Student: What surface does this minibinder cover on its target, thioredoxin from Thermosphaera aggregans?
Target: MYELNSREEFERALTANELVIIEYYYPGSKESSILSETIKELEKHIDPNIFVCKVNALREDITGEKLSPTPLIRVYYKGAMIFEQKGVFENLDLNVQVLRRGIRSTLASKGVKIRV
Starting binder: QFVYPGYVFVTLTDDPAVNYLFRALSEIKPKNYKKLQEKFKELDKKGKSGEEIKEALKKVVEEIKKAEAQ

The two are predicted to dock like this:
């Protein structure tokens, strides 16, 4: 999974890609590890043109915001956030089902036809 | 907004089942999370709509709350 290491990379991820999935991780967090595994499984089912990446949530200089120490996933369409989930379940299959359902619903309501 | 494992989950989505699942976990004790989660997984695998899943989860939550109040 590509890691965003600068503000410029973060902004380019949002402006250069139609759909972006960003994991906001906390180093050493078990919950972040579970979310990373979930996203790896999710990647097997989604449009290959979706840009999937991660950022250290402690890097306020990169994200532009101060975040709570909780694993976070966001989905951006044409630079605008359309989906956010704070927290992760222990069950991998549940996590994938919840993400796929939640992201699909938001895309459908916007008339966006990208496979998730 | 800080979410500690087992207490509060937050999501931004239009799916009524996912939104309800995250809200409902804040309304019950952690020992009962699995019952609710397994019901979600079952109905999603069966292809139920978000509203159908939400209504089914509401019934499970009411049963859980009733048991927790005793």
């Amino acid at each position: 999974m590509y890691e965003l290491n600068s503000r410029e990379e973060f902004e380019r991820a949002l402006t250069a890609n139609e759909l972006v999935i960003i994991e906001y991780y906390y180093p050493g967090s078990k919950e972040s590890s579970i979310l990373s595994e979930t996203i790896k499984e999710l990647e097997k089912h989604i449009d290959p043109n979706i840009f999937v990446c991660k950022v250290n949530a402690l890097r306020e200089d990169i994200t532009g915001e101060k975040l709570s120490p909780t694993p976070l996933i966001r989905v951006y369409y044409k630079g605008a956030m359309i989906f956010e989930q704070k927290g992760v379940f222990e069950n991998l299959d549940l996590n994938v089902q919840v993400l796929r359902r939640g992201i699909r619903s938001t895309l459908a309501s916007k008339g966006v036809k990208i496979r998730v | 907004q800080f979410v500690y494992p087992g207490y509060v989950f937050v999501t931004l989505t239009d799916d009524p089942a996912v939104n309800y699942l995250f809200r409902a976990l804040s309304e019950i004790k952690p020992k009962n999370y699995k019952k609710l989660q397994e019901k979600f997984k079952e109905l999603d695998k069966k292809g139920k709509s978000g509203e159908e899943i939400k209504e089914a989860l509401k019934k499970v939550v009411e049963e859980i709350k009733k048991a927790e109040a005793q």

Tutor: It covers a strand around target F83 to K86, the following loop with F89, and a helix bearing L94, V98 and R101. A binder strand pairs with the target's, while binder helices lie against the loop and helix. All structures here are computed, as is every verdict on whether an edit helps, harms or leaves binding alone; nothing is measured. Each mutant is compared with the template, the best binder so far.

Student: What does D14N+F40P do to the binder?

Tutor: It ranks far worse. Loop residue D14 originally hydrogen-bonds to target S109, and F40, in the second helix, rests on target L94, V98 and R101. The mutant has no reliable placement on the target. Proline may disrupt the helix, but this pair cannot separate the edits.

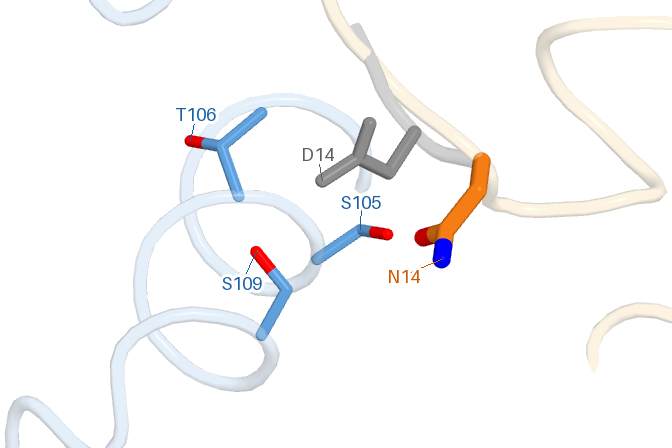
D14N near target S105, T106 and S109, with the old side chain gray, the new one orange and target residues blue. The close-ups each come from a single predicted structure, whose polar contacts are dashed; the text goes by what most predictions agree on, which may be fewer bonds.

Student: And V10S, in the binder's strand?

Tutor: Predicted affinity is higher, and this becomes the template. Valine lies against target K86 and shares a backbone hydrogen bond with it, whereas serine only grazes E84, Q85 and K86. The contacts don't explain the gain.

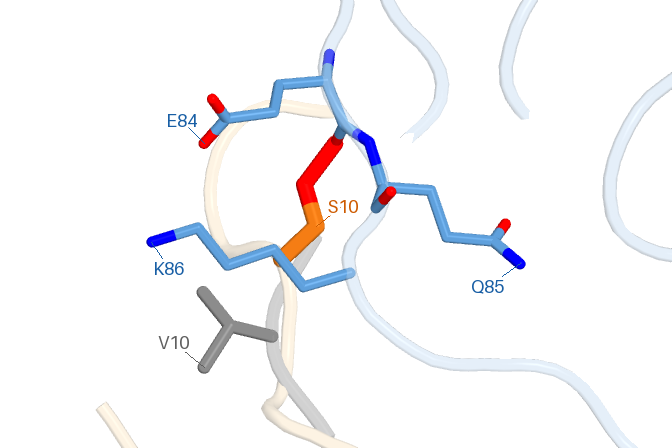
V10S beside target E84, Q85 and K86.

Student: What about K41M, in the second helix?

Tutor: It is predicted to boost binding and is carried forward. Lysine's hydrogen bond to target N91 goes, but methionine packs against N91 and D93 as well as L94 and Q97, keeping the backbone bond to Q97. A flexible, uncharged chain probably fits this spot better.

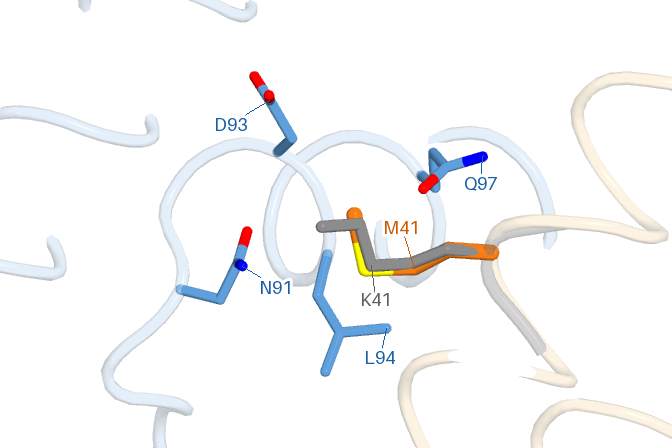
K41M among target N91, D93, L94 and Q97.

Student: Next door, how does F40L fare?

Tutor: Predicted affinity decreases. Phenylalanine spans target L94, V98 and R101, while leucine just brushes the first two. Binder M41 also loses its backbone bond to target Q97, and binder D44 its packing on Q97 and R101. Leucine seems too small for this patch.

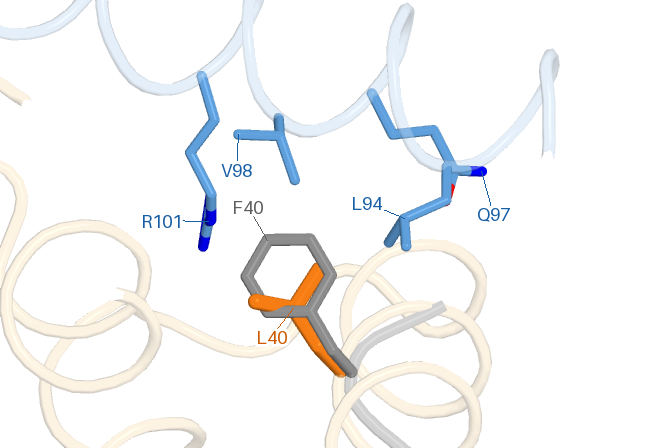
F40L facing target L94, Q97, V98 and R101.

Student: What happens with Y4F+K45N?

Tutor: The ranking is about the same, so the template stays. Loop position 4 keeps touching target E31 and adds V88, while binder F9 slips off target F89. Either residue at 45 hardly reaches target Q97. Neither the hydroxyl nor the charge appears essential.

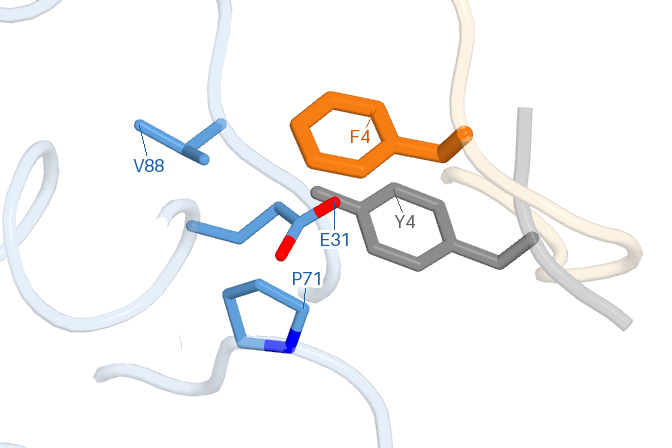
Y4F near target E31, P71 and V88, with the old binder laid onto the new pose.

Student: And M41K+K48Q?

Tutor: That is predicted to diminish binding. Lysine regains the hydrogen bond to target N91 but gives up D93. Loop position 48 keeps its backbone bond to target R101, though binder D44 stops packing there. This fits the earlier preference for methionine, but K48Q may contribute.

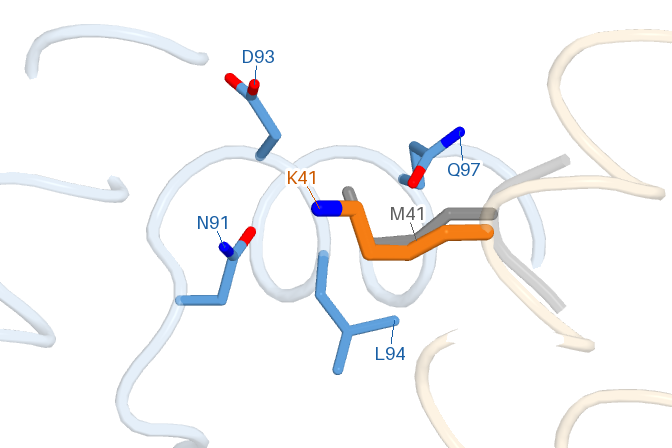
M41K beside target N91, D93, L94 and Q97.

Student: How about F2W+D14N?

Tutor: Predicted affinity is essentially unchanged. Neither ring at loop position 2 holds a steady contact, and asparagine preserves the hydrogen bond to target S109. That makes proline the likelier cause of the D14N+F40P result.

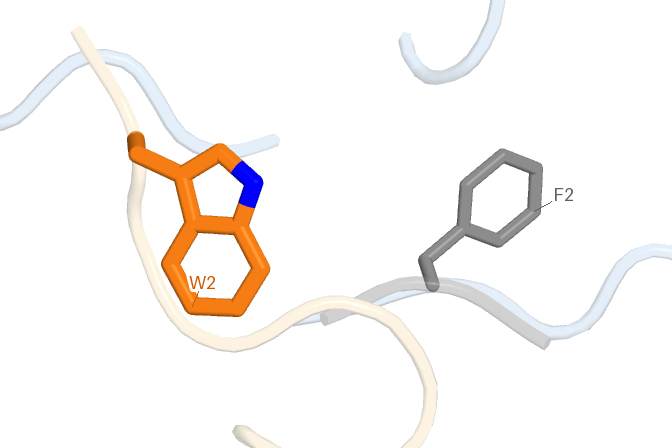
F2W, with the old binder laid onto the new pose and no target residue close enough to draw.

Student: What comes of L25M+Q37M?

Tutor: It ranks worse. Position 25, in the first helix, still meets target F89, and 37, in the second, still meets L94. However, binder F9 loses target V88 and F89, and binder L21 loses F89, although binder V3 gains it. Packing around that ring may be disturbed by either edit.

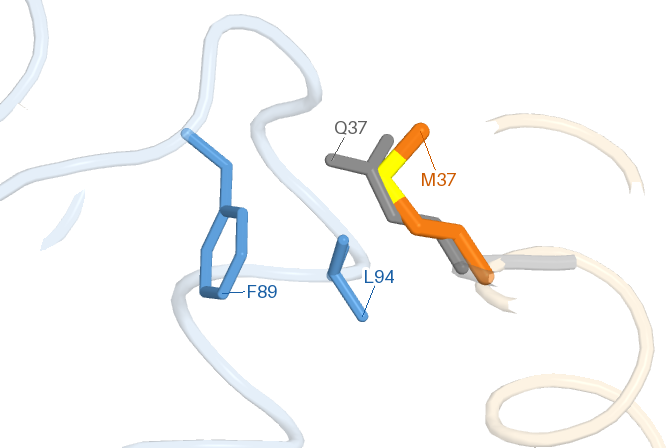
Q37M near target F89 and L94.

Student: And F9E+L21V?

Tutor: Predicted affinity is far lower. Loop residue F9 covers target G87, V88 and F89, where glutamate makes no lasting contact. Valine at 21, in the first helix, still reaches F89, but binder M41 loses target N91. A charge plausibly suits this nonpolar loop poorly, though the shorter residue at 21 could also matter.

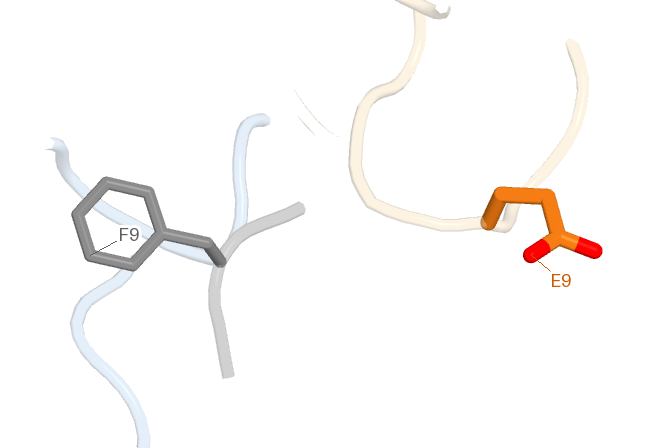
F9E, with the old binder laid onto the new pose and no target residue near enough to show.

Student: What does D14T+K45N give?

Tutor: It ranks level with the template. Threonine trades the hydrogen bond to target S109 for bonds to the side chain and backbone of S105, perhaps an even exchange. Position 45 again only skims target Q97.

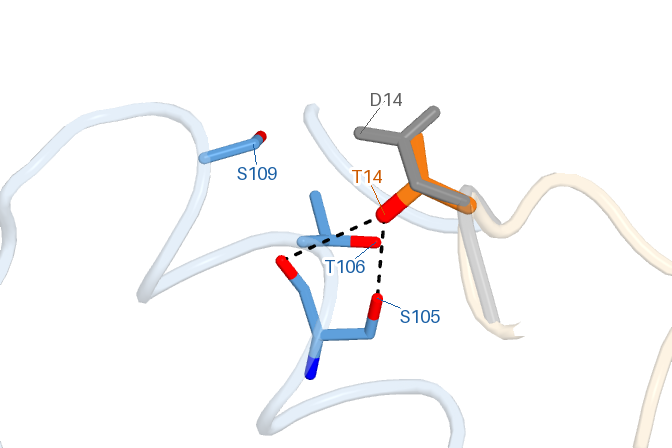
D14T alongside target S105, T106 and S109.

Student: What about F2Y+L21A?

Tutor: Predicted affinity decreases sharply. Position 2 has no steady contact before or after, while alanine loses leucine's hold on target F89. Binder F9 also leaves target V88 and F89, and binder M41 loses its backbone bond to Q97. I suspect L21 supports the packing around F89, although its edit isn't isolated.

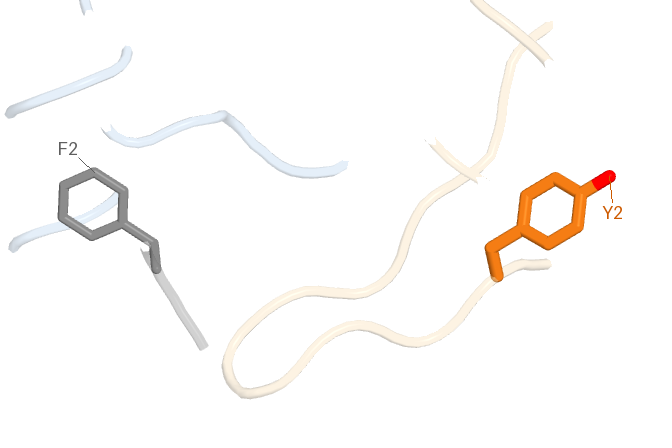
F2Y, with the old binder laid onto the new pose and no target residue within drawing range.

Student: How does V8P+T11V turn out?

Tutor: Predicted affinity increases, and both edits enter the template. In the strand, threonine only grazes target F83, E84 and Q85, whereas valine settles against F83 and Q85. Proline at 8 makes scant contact, like the valine before it. Binder D14 and D15 gain packing on target S105, while binder D44 loses packing on R101. A nonpolar group beside F83 may help, as may a stiffer loop; the credit can't be divided.

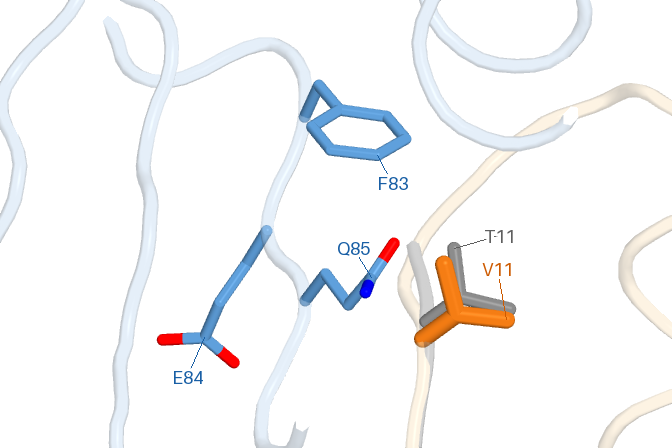
T11V against target F83, E84 and Q85.

Student: And F40L on this template?

Tutor: It ranks far worse. Leucine again loses target R101 and scarcely reaches L94 and V98. Binder F2, which touches target V88 in this template, lets go too. The broad ring appears to matter in both backgrounds.

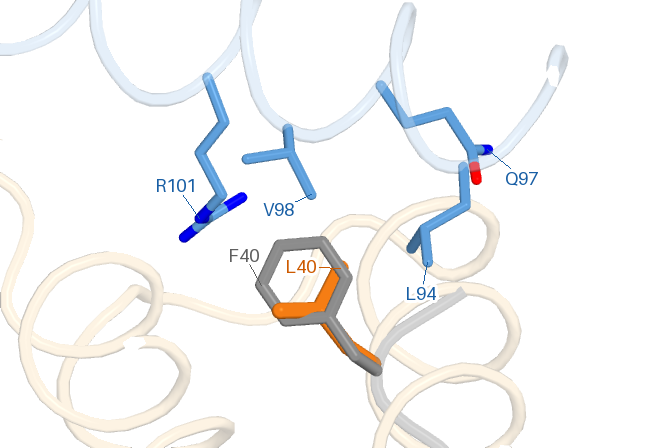
F40L opposite target L94, Q97, V98 and R101.

Student: What does D14N do alone?

Tutor: Predicted binding holds steady. Asparagine keeps both the packing on target S105 and the hydrogen bond to S109, so the negative charge looks dispensable.

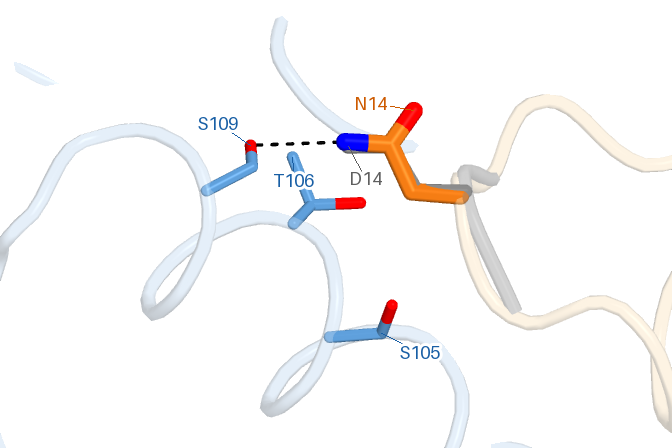
D14N next to target S105, T106 and S109.

Student: And D14A+D44N?

Tutor: The ranking hardly moves. Alanine gives up target S105 and S109, but its backbone bonds to T106, which binder T13 also engages. In the second helix, N44 still bonds to target Q97 and replaces the R101 salt bridge with a hydrogen bond. Binder F2 loses target V88, and binder M41 loses D93 and its backbone bond to Q97. The new polar contacts may compensate.

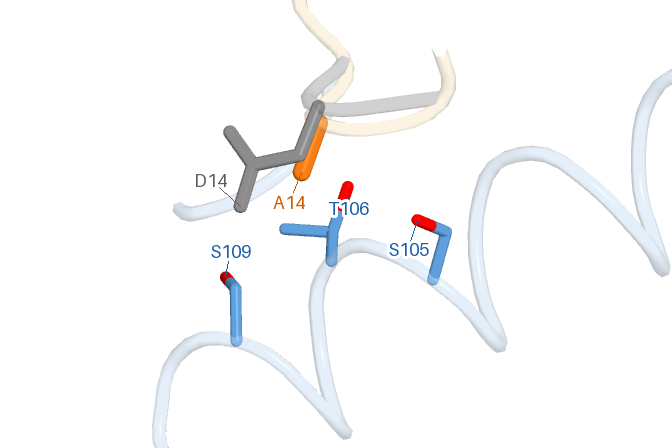
D14A by target S105, T106 and S109.

Student: What is the result of S10E?

Tutor: Predicted affinity stays about the same. In this template serine has a backbone hydrogen bond to target K86. Glutamate keeps it and adds a salt bridge, while binder P8 gains target T70 and K86. Water may compete with that charge pair, limiting its value.

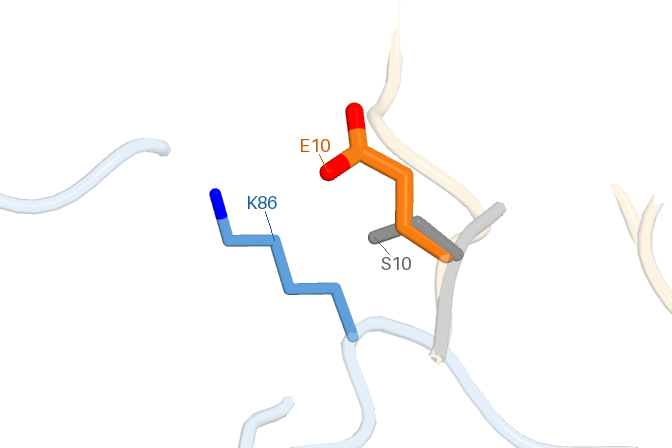
S10E with target K86.

Student: And S10W?

Tutor: It also ranks alongside the template. Tryptophan retains the backbone bond, leans on target K86 and hydrogen-bonds to E84, while binder F9 loses target F89. Very different side chains fit here, which leaves valine's poorer showing unexplained.

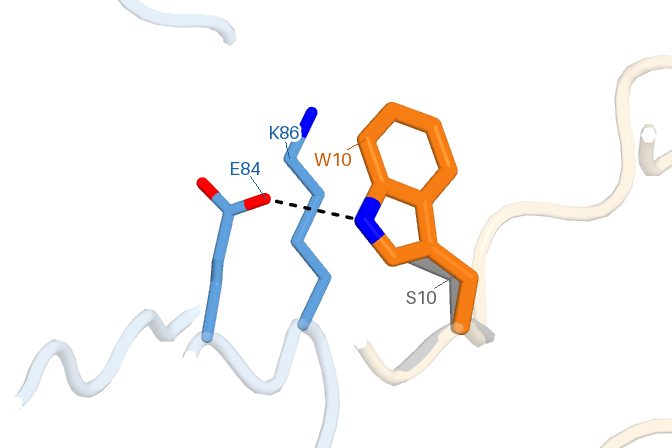
S10W near target E84 and K86.

Student: What about F9M+G50V?

Tutor: There is no clear change in predicted affinity. Methionine covers target G87, V88 and F89 as phenylalanine does, suggesting that nonpolar bulk suffices. Position 50, in the third helix, stays at the fringe of target R101. Binder Y4 and Y7 gain target P69 and S68, respectively. Binder D14 switches its bond from target S109 to S105, while binder T13 loses packing on G102 and D15 its backbone bond to S105.

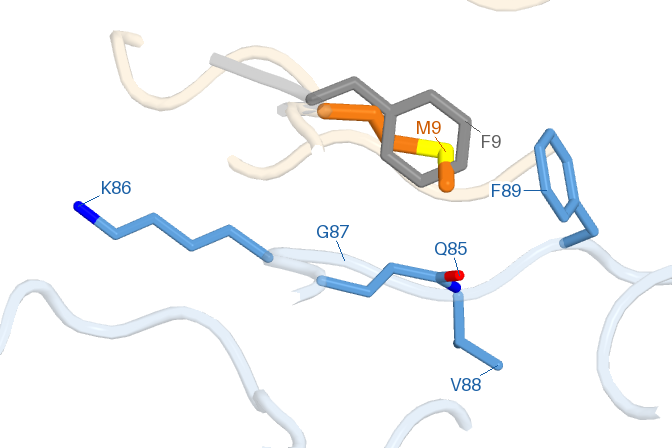
F9M beside target Q85, K86, G87, V88 and F89.

Student: Which design comes out best overall?

Tutor: The one carrying V8P+V10S+T11V+K41M, which ranks far better than the start and has a confidently predicted interface.
Final binder: QFVYPGYPFSVLTDDPAVNYLFRALSEIKPKNYKKLQEKFMELDKKGKSGEEIKEALKKVVEEIKKAEAQ

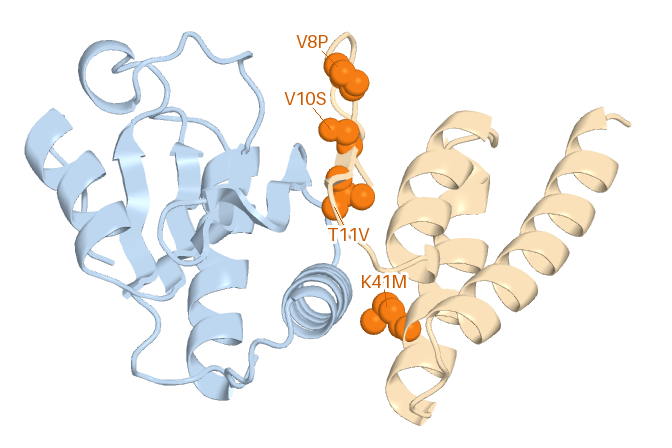
The whole final complex, with the target pale blue, the binder pale orange and side chains that differ from the start as orange spheres.

Student: So what does this target want from a binder?

Tutor: The predictions favor nonpolar coverage of its loop and helix. That means a broad ring at binder 40 over target L94, V98 and R101, with methionine rather than lysine at 41. Around target F89, they favor phenylalanine or methionine at binder 9 and leucines at 21 and 25, though that evidence comes from paired edits. Binder V18 and F22, never varied, complete the nonpolar face.

They also favor a strand whose backbone pairs binder 10 and 12 with target K86 and E84, with valine at 11 beside target F83, accompanied by proline at 8. Serine, glutamate and tryptophan all serve at 10, and 14 accepts several small or polar residues. Binder D15 and D44 form salt bridges with target R101, although asparagine is tolerated at 44.

The predictions argue against leucine at 40 and valine at 10 and, less certainly, against proline at 40, a negative charge at 9, a smaller residue at 21 or methionines at both 25 and 37. An extra salt bridge or hydrogen bond does not by itself promise higher predicted affinity.